# Mutations in a minibinder against an Exiguobacterium sigma-70 region 2 protein

The target is an RNA polymerase sigma-70 region 2 domain-containing protein from Exiguobacterium.

Target sequence: MKTIDEQIHEWEPMIHYVVRHLNIHPNEQEDCAQIARIALWEALNRGCTLSKTYCFQRVRGAILNHQQKNARHLKHEVVAERIPEQCMTSERHLFDWLDEQRVKLSSRHFELLCHLIDGTEQTLTYSASRLRAYKADVQRELREDIYSKE

Starting binder sequence: MNPFQKFFNMGKEGEFKYSEEEIEEAFEEAWEVMAPKSKFPKPKKVKEISPELLTEMVIFNIQ

All structures and effects described here are computed, not measured by experiment.

## p.Gly11Leu and p.Lys12Ile

Together, p.Gly11Leu and p.Lys12Ile in binder helix 1 are predicted to strengthen the interaction. Gly11 only grazes target Glu91, whereas leucine rests against Ser90, Glu91 and Leu94. Position 12 trades a salt bridge to target Asp118 for contacts with Lys52, Thr53, Phe56 and Leu94. Added nonpolar burial probably outweighs the lost charge pair, though neither mutation can be credited alone. This variant becomes the reference, the best design so far, on which further mutations are made.

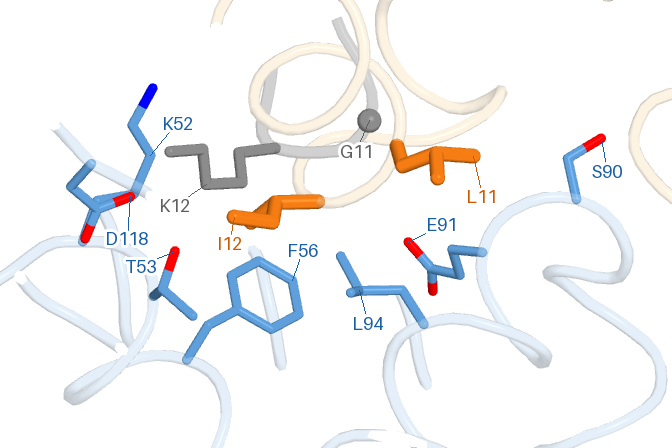
The p.Gly11Leu and p.Lys12Ile sites (old side chains gray, new ones orange) are shown with target Lys52, Phe56, Ser90, Leu94 and Asp118 (blue). Throughout, dashed lines are the polar contacts of just the one model drawn; a bond that most other predictions lack is treated as absent in the text.

## p.Gln5Leu and p.Phe8Met

With p.Gln5Leu and p.Phe8Met in helix 1, predicted affinity falls. Binder Gln5 hydrogen-bonds to the backbone of target Asp118, which leucine can only touch. Methionine keeps the contacts of Phe8 with target Leu94 and Ile117, but is more flexible than a ring. Either change could be responsible, and both are dropped.

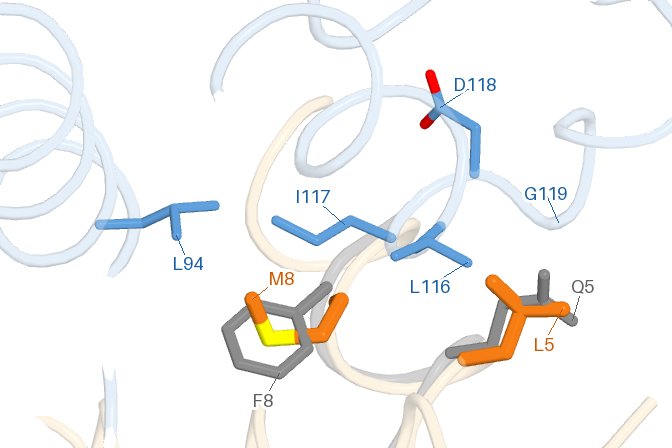
The p.Gln5Leu and p.Phe8Met sites appear with target Leu94, Ile117 and Asp118.

## p.Leu11Phe

The p.Leu11Phe variant is expected to lose affinity. In helix 1, leucine reaches target Ser90, Glu91 and Leu94, while phenylalanine retains only Leu94. The rigid ring probably fits this surface less well, so Leu11 stays.

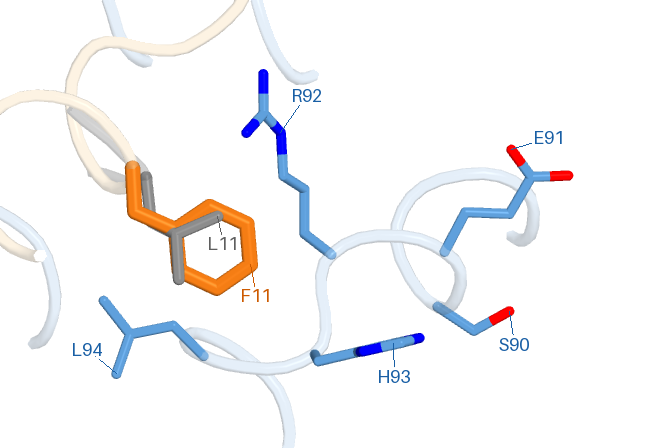
The p.Leu11Phe site appears with target Ser90, Glu91 and Leu94.

## p.Leu54Lys

The modelled interaction of the p.Leu54Lys variant is weaker than that of the reference. Lysine in helix 3 keeps leucine's contacts with target His93 and Trp97 and adds a hydrogen bond to His93, while binder Lys47 loses its backbone bond to that residue. Bringing a charge against these rings may cost more than the new bond repays. Leu54 is retained.

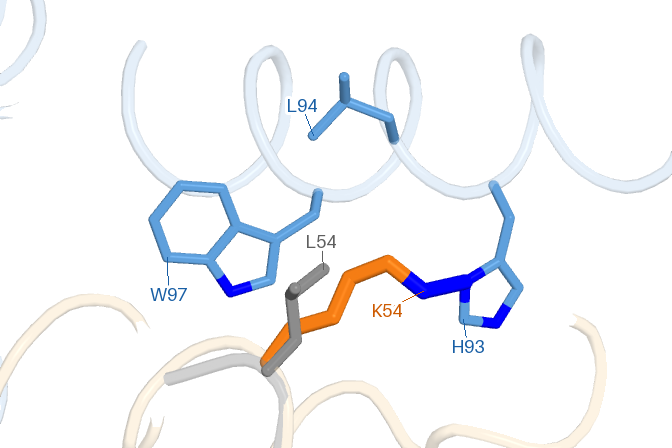
The p.Leu54Lys site appears with target His93 and Trp97.

## p.Phe8Ile

Predicted affinity after p.Phe8Ile is reduced. Phenylalanine in helix 1 spans target Leu94 and Ile117, but the shorter isoleucine reaches only Ile117. Hydrophobic character alone seems insufficient here, and Phe8 remains.

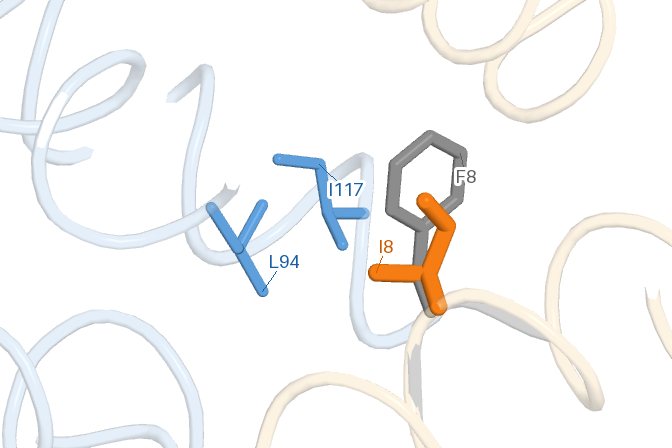
The p.Phe8Ile site appears with target Leu94 and Ile117.

## p.Glu56Asp

The p.Glu56Asp mutation yields a binder predicted to be looser than the reference. Glutamate in helix 3 lies against target Ile146, which aspartate hardly reaches. Elsewhere, contacts shift, with binder Phe8 losing target Leu94 and binder Val58 losing target Ile117. Since the charge is unchanged, shorter reach or aspartate's lower helix propensity may be the cause. Glu56 is kept.

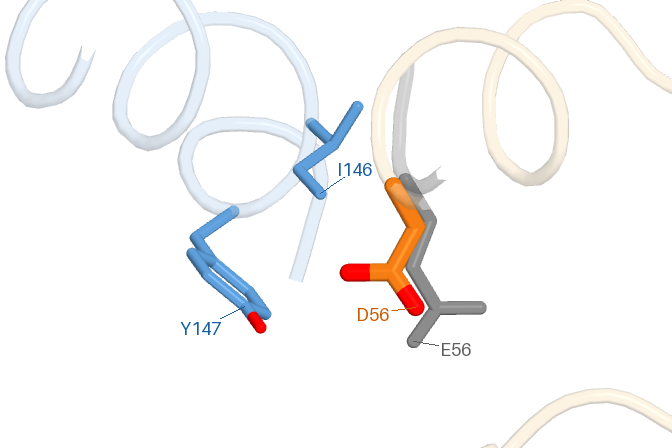
The p.Glu56Asp site appears with target Ile146 and Tyr147.

## p.Ile12Leu and p.Lys47Ser

The combination of p.Ile12Leu and p.Lys47Ser leaves the predicted interaction about the same. In helix 1, leucine preserves contacts with target Lys52, Phe56 and Leu94, loses Thr53 and gains a backbone hydrogen bond to Tyr17. In the loop, serine gives up lysine's contacts with target Thr89 and His93 but keeps the backbone bond to His93. Both exchanges appear tolerable, although their effects could offset each other. The reference is unchanged.

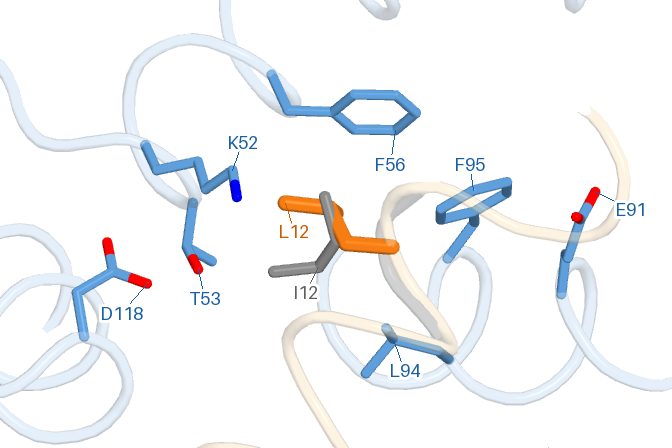
The p.Ile12Leu site appears with target Lys52, Thr53, Phe56 and Leu94.

## p.Asn61Ala

With p.Asn61Ala in helix 3, predicted affinity rises. Asparagine hydrogen-bonds to the backbone of target Ile117, whereas alanine merely brushes Leu116. Binder Gln5 moves its hydrogen bond from the backbone of target Asp118 to that of Leu116, and binder Ile12 gains a backbone bond to target Tyr17. The local contacts do not explain the gain, but alanine's preference for helices may contribute. This variant becomes the reference.

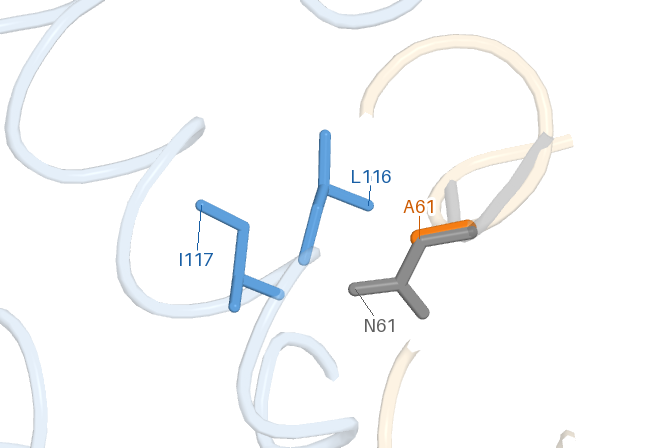
The p.Asn61Ala site appears with target Leu116 and Ile117.

## p.Ile62Asn

The p.Ile62Asn variant is expected to lose a great deal of affinity. Near the end of helix 3, isoleucine nestles against target Leu116, Ile117 and Gln139. Asparagine keeps only Leu116 of these close contacts, and the backbone hydrogen bond moves from target Lys135 to Gln139. A polar amide is probably a poor match for this largely nonpolar site. Ile62 stays.

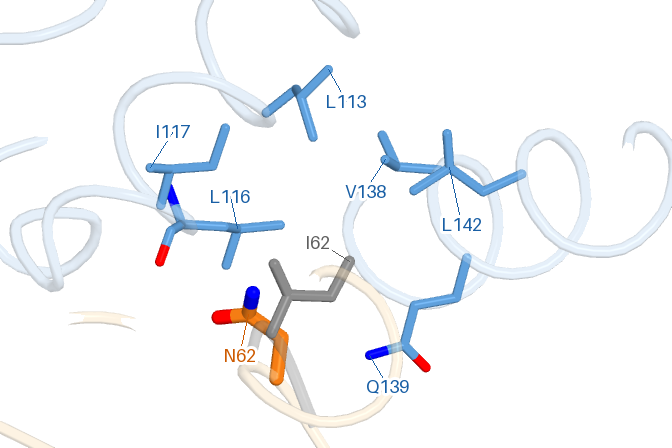
The p.Ile62Asn site appears with target Leu116, Ile117 and Gln139.

## p.Gln5Leu and p.Ile62Leu

The variant carrying p.Gln5Leu and p.Ile62Leu makes a much weaker modelled interaction than the reference. In helix 1, Leu5 touches target Ile117 but forfeits glutamine's hydrogen bond to the Leu116 backbone. In helix 3, Leu62 gains a backbone bond to target Gln139 yet loses Ile117, as does binder Val58. Disruption around target Leu116 and Ile117 is a plausible cause, but this pair alone cannot apportion it. Neither mutation is kept.

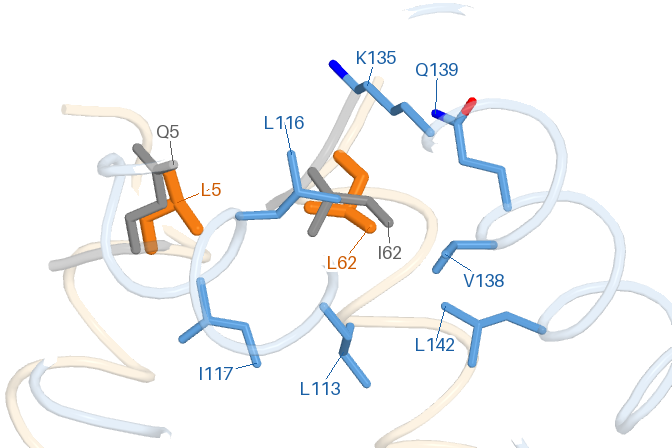
The p.Gln5Leu and p.Ile62Leu sites appear with target Leu116, Ile117 and Gln139.

## p.Pro51Tyr

Predicted affinity after p.Pro51Tyr is essentially unchanged. Proline in helix 3 scarcely meets target Trp97. Tyrosine lies against Trp97, Glu100 and Asp145 and hydrogen-bonds to Gln101, Lys104 and Asp145. These additions bring no evident benefit, perhaps because the polar partners are already well served by water. The reference keeps Pro51.

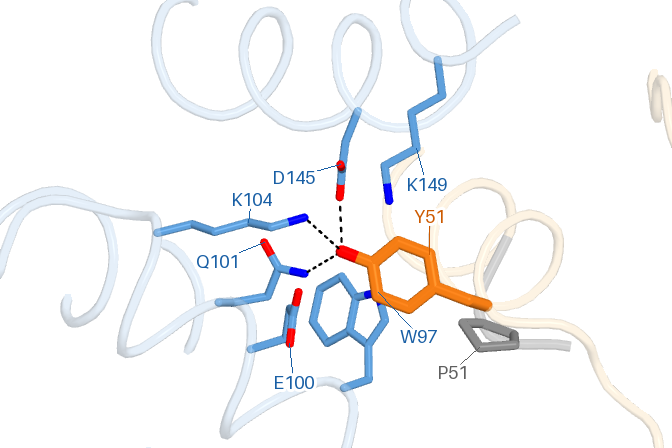
The p.Pro51Tyr site appears with target Trp97, Glu100, Gln101, Lys104 and Asp145.

## p.Asn9Arg and p.Leu11Met

Combining p.Asn9Arg and p.Leu11Met in helix 1 gives a binder predicted to be about as tight as the reference. Arginine loses asparagine's hydrogen bond to target Lys52 and finds no stable partner. Methionine keeps leucine's contacts with target Ser90 and Leu94 and adds Glu91, suggesting that a flexible nonpolar chain fits here. A gain could be masking a loss, and neither mutation is adopted.

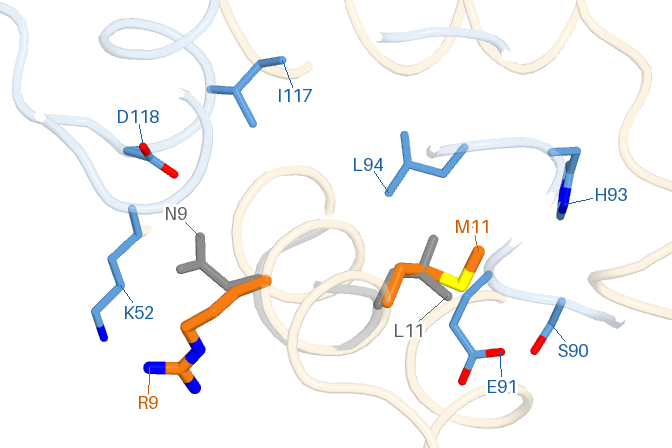
The p.Asn9Arg and p.Leu11Met sites appear with target Lys52, Ser90, Glu91 and Leu94.

## p.Lys47Ser

On its own, p.Lys47Ser has little effect on the predicted interaction. In the current reference, this loop lysine touches target Thr89 and makes a backbone hydrogen bond to Ser90. Serine has only glancing contact with Thr89, Ser90 and His93. As the earlier pairing also suggests, the lysine side chain probably contributes little. The reference stands.

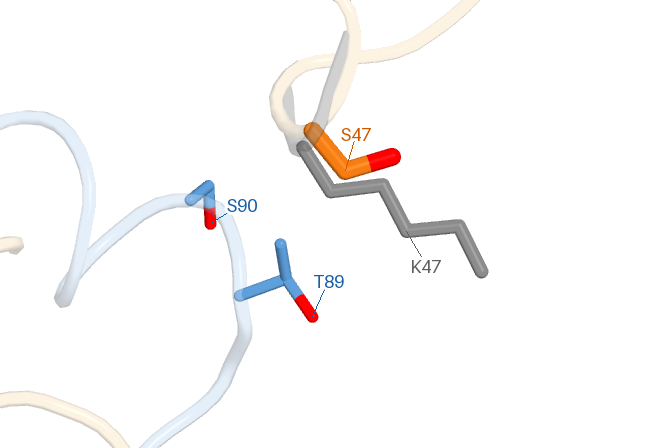
The p.Lys47Ser site appears with target Thr89 and Ser90.

## p.Gly14Ala

With p.Gly14Ala in the loop after helix 1, predicted affinity holds steady. Both residues only skim target Tyr17 and Glu91, so the added methyl group seems to bury little. Binder Glu13 loses a backbone bond to target Tyr17, while binder Lys39 gains a hydrogen bond to the backbone of target Ile146. Gly14 remains.

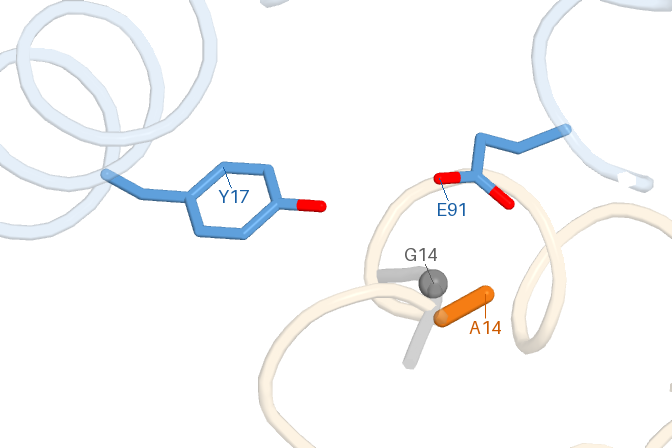
The p.Gly14Ala site appears with target Tyr17 and Glu91.

## p.Gln5Asn and p.Glu52Ile

The variant with p.Gln5Asn and p.Glu52Ile is expected to lose affinity. In helix 1, asparagine keeps the hydrogen bond to the target Leu116 backbone and adds one to that of Ile117. In helix 3, isoleucine touches target Ile146, as glutamate does. Binder Lys39 and Glu56 lose contact with target Tyr147 and Ile146, respectively, which may explain the decline. The two mutations cannot be separated, and both are dropped.

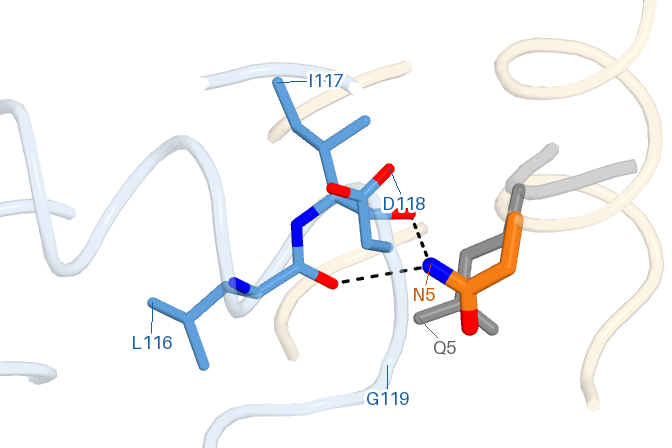
The p.Gln5Asn site appears with target Leu116 and Ile117.

## p.Ile62Leu

The modelled interaction of the p.Ile62Leu variant loses strength against the reference. Leucine in helix 3 keeps the contacts with target Leu116 and Gln139 and the backbone bond to Lys135, but misses Ile117. Every replacement tried at binder position 62 loses that contact, suggesting that isoleucine's branching matters. The decline is smaller than with p.Gln5Leu included, so that mutation probably adds its own penalty. Ile62 is retained.

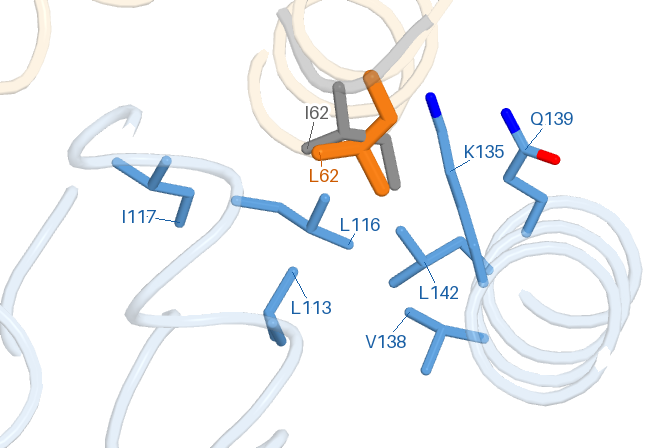
The p.Ile62Leu site appears with target Leu116, Ile117, Lys135 and Gln139.

## What the predictions favor

The best design carries p.Gly11Leu, p.Lys12Ile and p.Asn61Ala. Its modelled interface is confident, and it is predicted to bind far better than the starting design.

Final binder sequence: MNPFQKFFNMLIEGEFKYSEEEIEEAFEEAWEVMAPKSKFPKPKKVKEISPELLTEMVIFAIQ

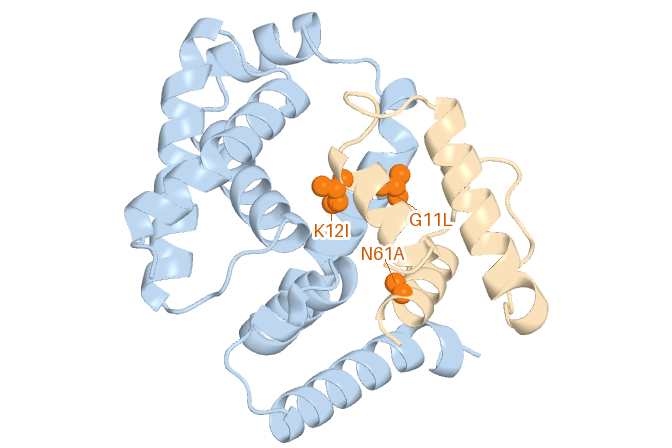
The final complex shows the target in pale blue and the binder in pale orange, with side chains that differ from the start as orange spheres.

The predictions favor well-fitted nonpolar side chains on two binder helices. In helix 1, Phe8 spans target Leu94 and Ile117, while Leu11 and Ile12 cover the surface around target Ser90, Leu94 and Phe56. Methionine at binder position 11 and leucine at 12 appear tolerable, though each is tested only in a pair. Glutamine at binder position 5, bonded to the target backbone, is worth keeping, although it is never changed alone.

In helix 3, the predictions favor Leu54 against target Trp97, Glu56 against target Ile146, a small alanine at position 61 and, especially, Ile62 against target Leu116 and Ile117. Binder Thr55, Val58 and Ile59 complete this face but are untested.

The changes to avoid are a shorter branched chain at binder position 8, a phenyl ring at 11, lysine at 54, a shorter acid at 56, and leucine or, above all, asparagine at 62. The substitutions tried at 14, 47 and 51 make little difference. Preserving nonpolar fit appears to matter more for this target than adding hydrogen bonds.